Fitting a minibinder to an ArsR family regulator

A protein surface that mixes acidic, basic and oily groups is an awkward thing to bind. Covering a charged group costs it some of its surrounding water, while leaving an oily one exposed wastes a chance to gain binding energy. The site considered here, on an ArsR family transcriptional regulator from Holophagaceae, posed this problem with glutamates, an arginine and a tryptophan spread over helices, loops and a strand.

The target had this sequence: MTSDPLRPLVDTLKALAHPVRLRILALLHAGELCVCEVAEVLGLAPSTVSEHLTGLRRAGLVREWKVGRWVHVALSDEASARPLLEALWPLMAGAEAELSRDRAQAQALRCDPCTPSDCPPSRTFKEPA

The starting design was an 82-residue minibinder: SADAVFDAFEREFNRLMREAKYRRHRRHHRREFRRFRRNYERAKRRGPVSLDDLEDLAEDFMFEVPYGYRLYRAFMRLRAAA

Predicted complex (target, then binder):
């Protein structure tokens, strides 16, 4: 009769249960990136990153948009996502060495003169609080 | 020309495959590059291939391989020099 009200949360937690997806969220916590930049930092094919992003988007955790031919991604700005993301950040503290290296690699890409000109202007990549 | 850019990119791809970051993925990269070459040869049989058409094929290739964005940037430098 009544659908299971916990199913949406279960599906969201299932979407989070992947180390690559946690690394993506940690990167986006510091600022938006294009999909090709995320893929380069993680050493993955862009198609593989796109699959992970589809799962995260369906779970309401990220948002995507196009600028020219490039797809950009950021953390969801939905109020329903915020409590879960805020709970998530301290749980990843044990991986800070890896996550810090990911962020450093993203910053290095922003300084590379070979970045395609049709990507939107880079934002300064910053450390999360 | 498209042929000249393709040939230059193939030489650069082969050079980049010698770098350590690609060691784990070389078989996959080479498989996807062969697919890219086949798609280019197929396109040429249908008529002249523009640099925009070749860029679209290169994008398809880079989308399927680790560190593909670095390869795409290499392609774009070679296209600009043409």
């Amino acid at each position: 009769m009544t659908s299971d009200p916990l199913r949406p949360l279960v599906d969201t937690l299932k979407a989070l249960a992947h180390p690559v997806r946690l690394r993506i969220l940690a990167l986006l916590h510091a600022g938006e990136l294009c999909v090709c930049e995320v893929a380069e930092v993680l050493g993955l094919a862009p198609s593989t990153v796109s699959e992970h992003l589809t799962g995260l988007r369906r779970a309401g955790l990220v948002r995507e948009w196009k600028v020219g031919r490039w797809v950009h991604v950021a953390l969801s700005d939905e109020a329903s996502a915020r409590p879960l993301l805020e709970a998530l950040w301290p749980l990843m503290a044990g991986a800070e060495a890896e996550l810090s290296r990911d962020r450093a690699q993203a910053q290095a890409l922003r300084c590379d003169p070979c970045t395609p000109s049709d990507c939107p202007p880079s934002r300064t990549f910053k450390e999360p609080a | 020309s498209a042929d000249a850019v393709f040939d230059a990119f193939e030489r650069e791809f082969n050079r980049l495959m010698r770098e350590a970051k690609y060691r784990r993925h070389r078989r996959h990269h080479r498989r996807e590059f062969r697919r890219f070459r086949r798609n280019y040869e197929r396109a040429k049989r249908r008529g002249p291939v523009s640099l925009d058409d070749l860029e679209d094929l290169a994008e398809d290739f880079m989308f399927e391989v680790p560190y593909g964005y670095r390869l795409y940037r290499a392609f774009m430098r070679l296209r600009a020099a043409a």

Every structure and outcome below came from a computer model, and none was confirmed by experiment. Each variant made a single replacement in the running best and was ranked against it. At the outset, the binder met the target through its third and fourth helices and the loop between them.

Grafting p.Glu64Asn onto the starting design loosened its predicted grip on the target. The binder's Glu64, in the third helix, had formed a hydrogen bond with target Ser47. Asparagine is shorter and uncharged, so it may have been a poorer partner for that serine, although the model could not place this variant reliably enough to tell. Glu64 stayed.

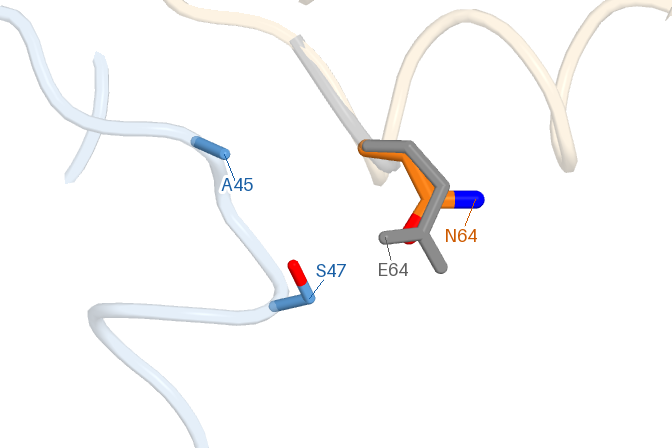
The p.Glu64Asn variant is laid onto the earlier design's pose, with the old side chain in gray, the new one in orange and target Ala45 and Ser47 in blue. Each close-up shows one of several predicted models, with close polar atoms joined by dashes; the discussion ignores those that don't recur across predictions.

With p.Arg70Lys in place, predicted binding stayed about level. The binder's Arg70, in the fourth helix, had a hydrogen bond involving the backbone with target Glu40, whereas lysine only grazed that residue. One long, positive side chain apparently served about as well as another, and the running best kept its arginine.

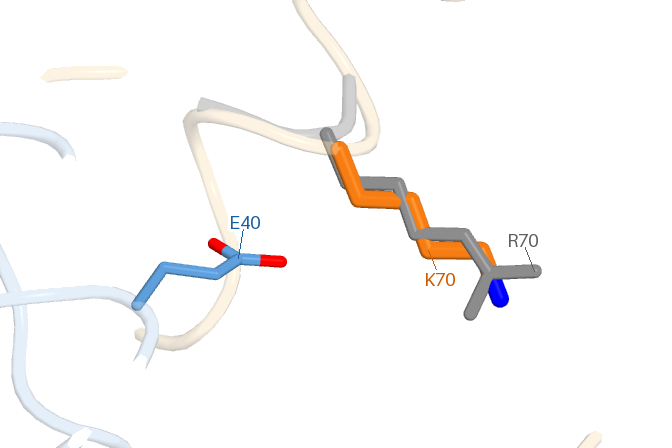
The replacement p.Arg70Lys is shown beside target Glu40.

For p.Glu55Gln, the computed consequence for complex formation was a large loss. Glu55, in the binder's third helix, had made a salt bridge with target Arg69, and the variant had no dependable binding geometry. Glutamine has nearly the shape of glutamate without the charge, which suggests that the charge mattered in this design. The replacement was dropped.

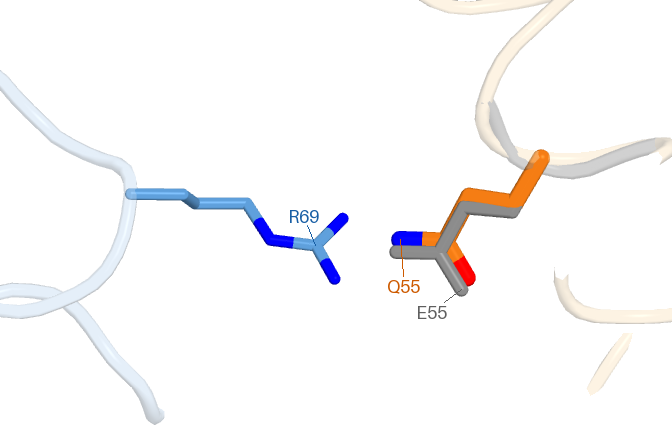
The p.Glu55Gln variant is laid onto the earlier design's pose near target Arg69.

Introducing p.Met62Lys greatly weakened the modelled hold on the target. The binder's Met62, also in the third helix, had rested against target Trp70, a natural pairing of a flexible, oily chain with an aromatic ring. With lysine, the placement of the binder became uncertain, plausibly because a charge had entered a spot with little access to water. Methionine was retained.

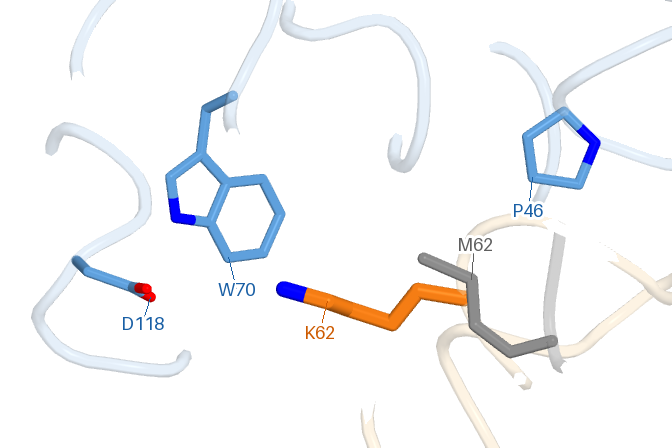
The replacement p.Met62Lys is shown with target Pro46, Trp70 and Asp118.

With p.Tyr69Leu, predicted binding rose. Tyr69, in the binder's fourth helix, had lain against target Cys36, Glu40 and Pro116. Leucine gave up Pro116, kept Cys36 and Glu40, reached Glu37 and added a backbone hydrogen bond to Glu40. The smaller nonpolar side chain probably let the binder sit more snugly against this target helix. This variant became the running best.

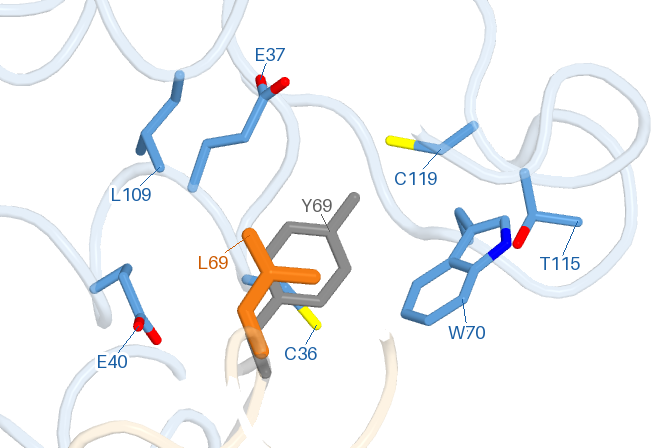
The replacement p.Tyr69Leu is shown among target residues including Cys36, Glu37, Glu40 and Trp70.

The predicted effect of p.Leu69Lys on the complex was a heavy loss. Leucine's fit against target Cys36, Glu37 and Glu40 gave way to an arrangement the model could not settle. Nearby glutamates might seem to invite a lysine, but they also have nonpolar carbon stems, and these may have been what leucine was using. Leu69 remained in the binder.

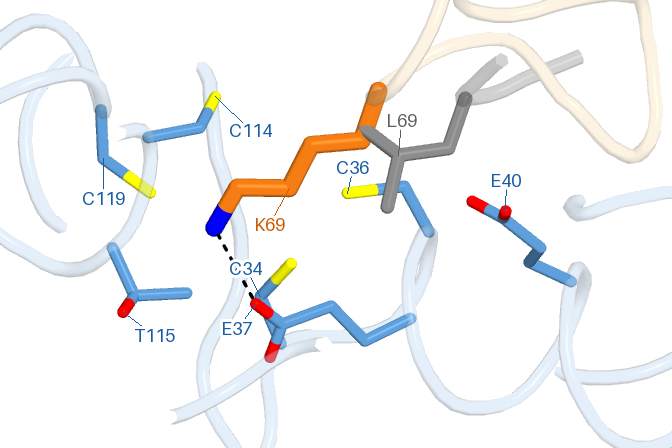
The replacement p.Leu69Lys is shown with target residues including Cys34, Cys36, Glu37 and Glu40.

Grafting p.Val65Trp onto the running best sharply loosened its computed grip. Val65, in the binder's connecting loop, had only brushed target Leu44, Ala45 and Pro46, and no trustworthy complex emerged with tryptophan. Light contact need not mean spare room, and the bulky ring may have crowded the target or distorted the loop. Valine stayed.

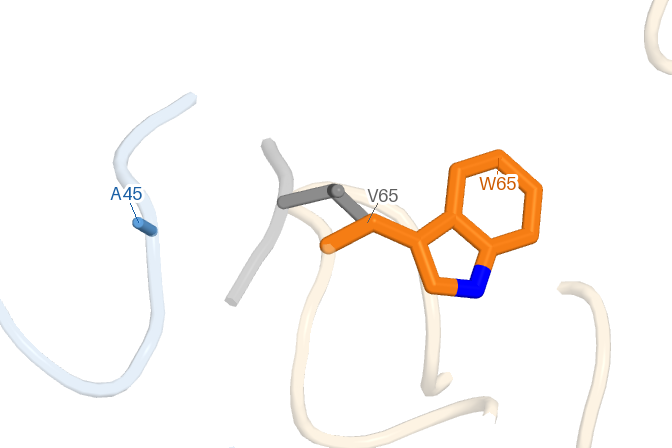
The replacement p.Val65Trp is shown next to target Ala45.

With p.Leu69Arg in place, expected binding fell steeply. Where leucine had nestled against target Cys36, Glu37 and Glu40, arginine left the binder without a well-defined position. Together with the lysine result, this suggested that a compact nonpolar group suited the spot much better than a long, positive one. Leucine was kept again.

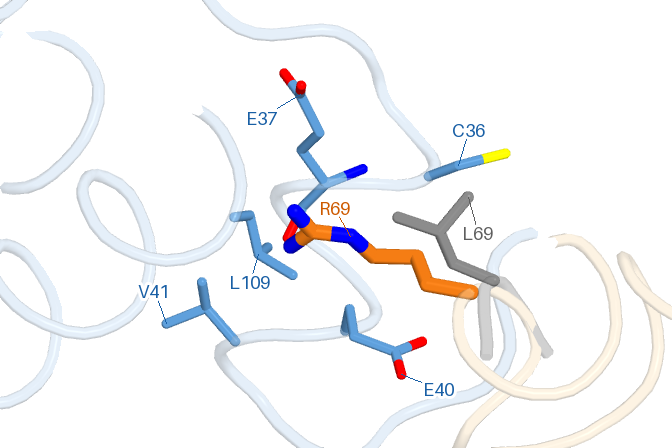
The p.Leu69Arg variant is laid onto the earlier design's pose with target Cys36, Glu37, Glu40, Val41 and Leu109.

For p.Met76Tyr, the modelled result was a loss of binding. Met76, in the binder's fourth helix, had no consistent contact with the target, whereas tyrosine reached target Pro116. Elsewhere, binder Arg73 gained a hydrogen bond to target Thr115, and binder Met62 lost its contact with target Cys36. The added contacts may have come at the price of a poorer fit around Met62, and the replacement was set aside.

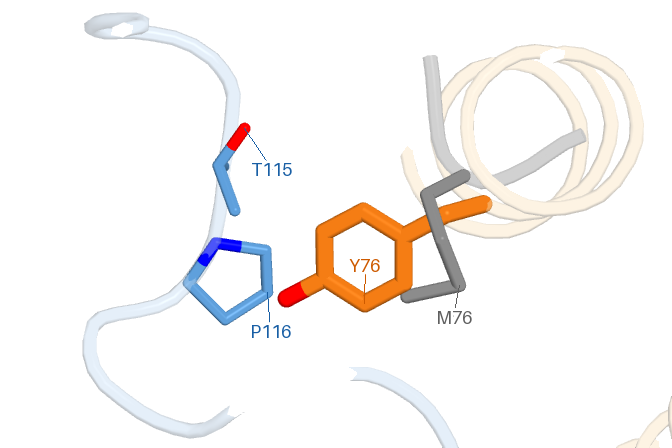
The replacement p.Met76Tyr is shown with target Thr115 and Pro116.

Putting p.Phe63Gln into the running best left its predicted grip essentially unchanged. Phe63, in the binder's third helix, had leaned on target Pro46 and Ser47 and formed backbone hydrogen bonds with Ser47. Glutamine lost the packing but preserved the bonds, so the ring seemed dispensable in this setting. With nothing gained, Phe63 stayed.

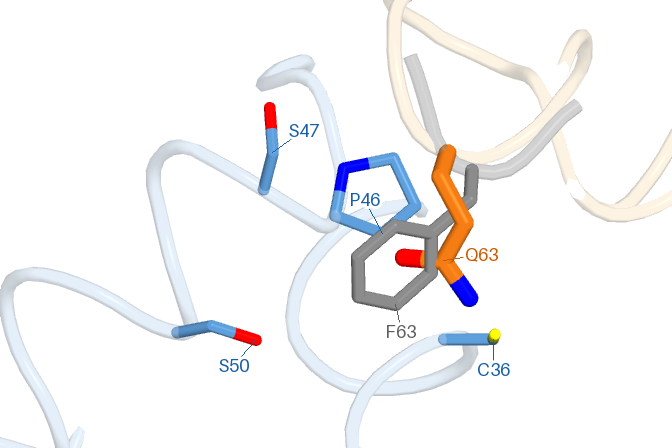
The replacement p.Phe63Gln is shown with target Cys36, Pro46, Ser47 and Ser50.

With p.Phe63Val, computed binding dropped a long way. The contacts did not explain this: valine still touched target Pro46 and kept the backbone bonds with Ser47, while binder Arg73 gained a hydrogen bond to target Thr115. Unlike phenylalanine and glutamine, valine branches right beside the backbone, which may have strained this part of the helix. It was not carried forward.

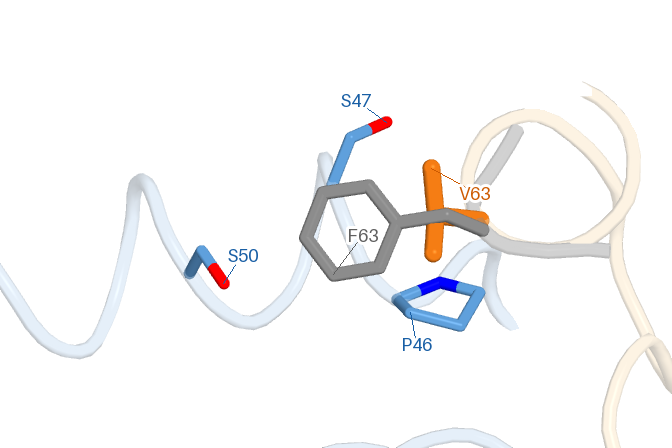
The replacement p.Phe63Val is shown with target Pro46, Ser47 and Ser50.

The consequence of p.Tyr67Arg was a large predicted loss in complex formation. Tyr67, in the binder's loop, had covered target Glu40 and Gly43. Arginine merely skimmed target Glu40 and Leu44, and the backbone hydrogen bond between binder Arg70 and Glu40 disappeared. A flat ring can lie closely over the backbone at a glycine, and a charge opposite to that of Glu40 was apparently no substitute. Tyrosine was retained.

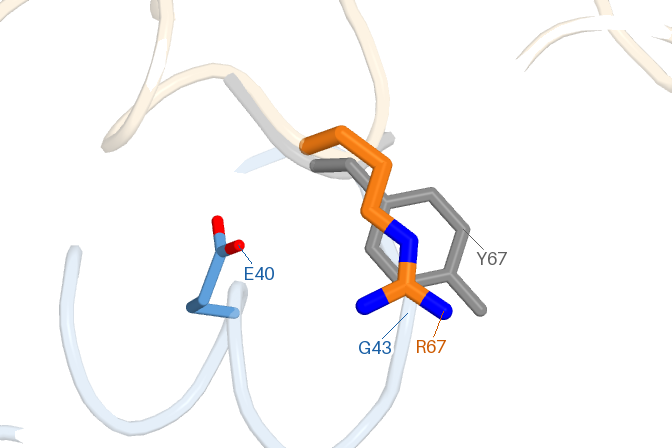
The replacement p.Tyr67Arg is shown with target Glu40 and Gly43.

Grafting p.Tyr67Ile onto the running best greatly loosened its modelled grip. Without the ring that had lain over target Glu40 and Gly43, the binder could not be positioned with any certainty. Isoleucine is oily but not flat, so nonpolar character alone seemed insufficient here. The running best did not change.

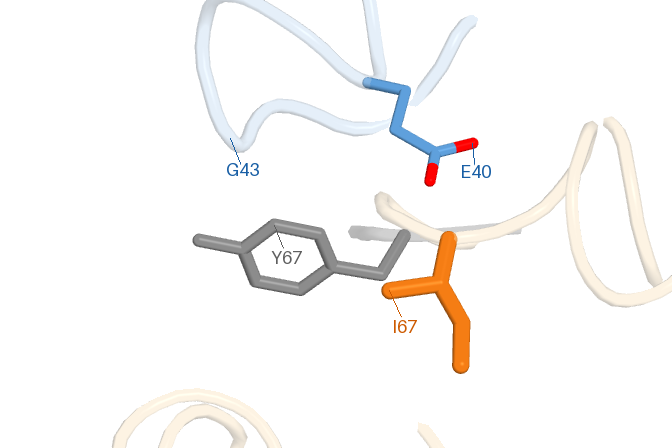
The replacement p.Tyr67Ile is shown beside target Glu40 and Gly43.

With p.Arg70Ser in place, predicted binding rose substantially. The binder's Ser70 preserved the backbone hydrogen bond that arginine had made with target Glu40 and added a side-chain hydrogen bond to the same residue. Serine holds its hydroxyl close to the backbone, which probably let both groups meet the glutamate in a way that the distant charges of arginine and lysine could not. This variant, carrying Leu69 and Ser70, became the running best.

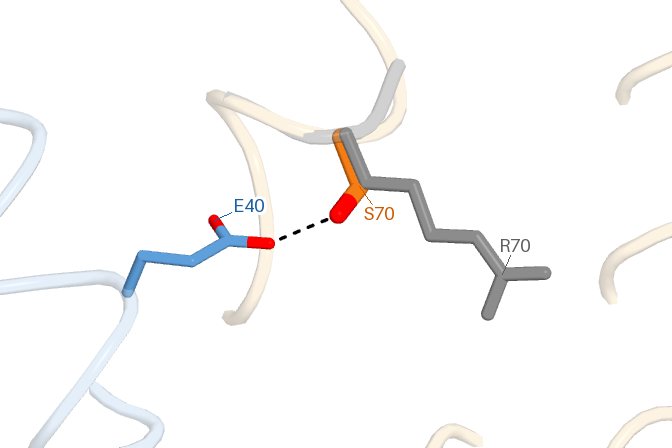
The replacement p.Arg70Ser is shown beside target Glu40.

On the Ser70 design, p.Tyr67Ile brought a large loss in computed binding. This time the contacts could be read. Isoleucine touched target Glu40 but no longer Gly43, which binder Pro66 picked up. Binder Met62 also lost its packing against target Cys36, as did binder Leu69 against Glu40. The tyrosine therefore seemed to help seat the helices on either side of the loop, and it stayed.

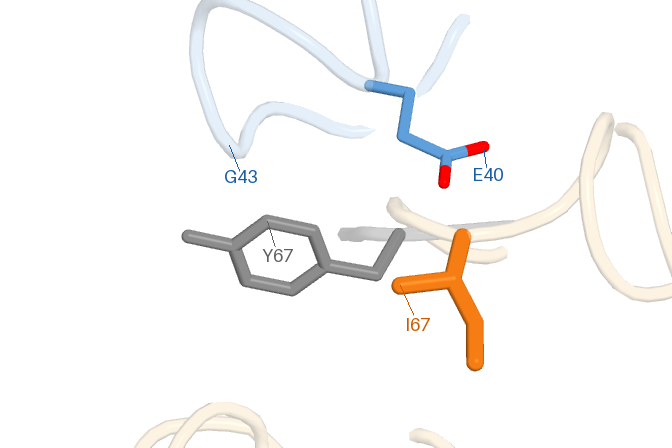
The replacement p.Tyr67Ile is shown in the Ser70 binder with target Glu40 and Gly43.

Adding p.Phe63Gln to the Ser70 design weakened its predicted hold. As before, glutamine kept the backbone bonds with target Ser47 and gave up the packing against Pro46 and Ser47, but now binder Met62 also lost touch with target Cys36. That further loss may explain why a replacement that had been neutral in one design was costly in another. Phe63 was kept.

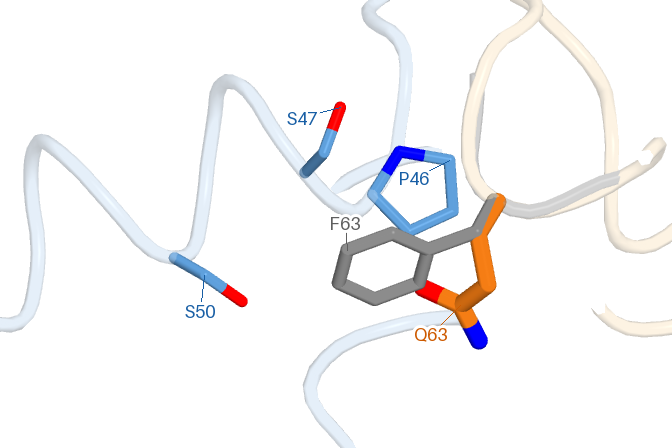
The replacement p.Phe63Gln is shown in the Ser70 binder with target Pro46, Ser47 and Ser50.

With p.Glu59Phe in place, modelled binding rose. Glu59, in the binder's third helix, had formed a salt bridge with target Arg69, while phenylalanine lay against both Arg69 and its neighbour Trp70. Arginine and tryptophan each offer a flat face to an aromatic ring, and covering them was presumably worth more than the lost ion pair. This variant became the running best.

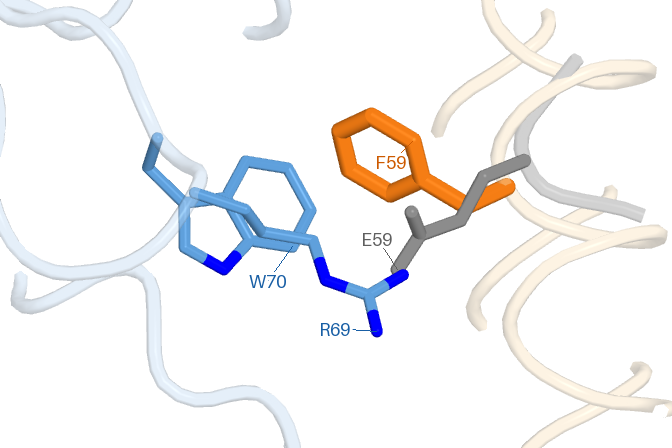
The replacement p.Glu59Phe is shown with target Arg69 and Trp70.

The best design overall combined p.Glu59Phe, p.Tyr69Leu and p.Arg70Ser. It ranked far above the start in predicted binding, and its interface was modelled with confidence.

Its sequence was: SADAVFDAFEREFNRLMREAKYRRHRRHHRREFRRFRRNYERAKRRGPVSLDDLEDLAFDFMFEVPYGLSLYRAFMRLRAAA

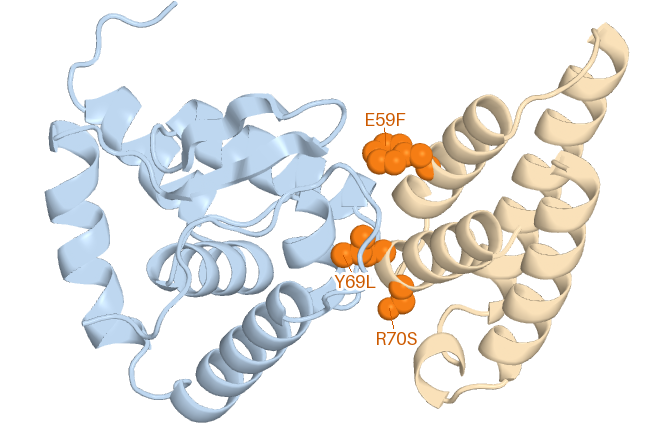
The whole final complex is shown with the target in pale blue, the binder in pale orange and the side chains that differ from the start as orange spheres.

Around target Arg69 and Trp70, the predictions favored nonpolar cover with an acid nearby. The binder's Phe59, Met62, Leu69 and Tyr72 all touched the tryptophan in the final model. The salt bridge to the arginine came from binder Asp56 there, though Glu55 had supplied one at the start and neutralizing it was then very costly. At target Pro46 and Ser47, the preferred binder residues were Phe63, with its packing and backbone hydrogen bonds, and Glu64 as a further partner for the serine.

Along the target stretch from Cys36 to Leu44, the models favored close fit over positive charge. On the binder, that meant a flat tyrosine at 67, a compact leucine at 69 and a small serine at 70 to hydrogen bond with target Glu40, while Pro66 rested on target Leu44. Positive charge did have a place at binder Arg73, which paired with target Asp112 and bonded to Thr115, although no variant tested it.

The predictions argued against lysine at binder position 62, valine at 63, asparagine at 64, tryptophan at 65, arginine or isoleucine at 67, lysine or arginine at 69 and tyrosine at 76. Glutamine at 63 was neutral at best. Overall, they favored well-fitted nonpolar side chains and hydrogen bonds in and around the binder's loop, with salt bridges farther along the flanking helices.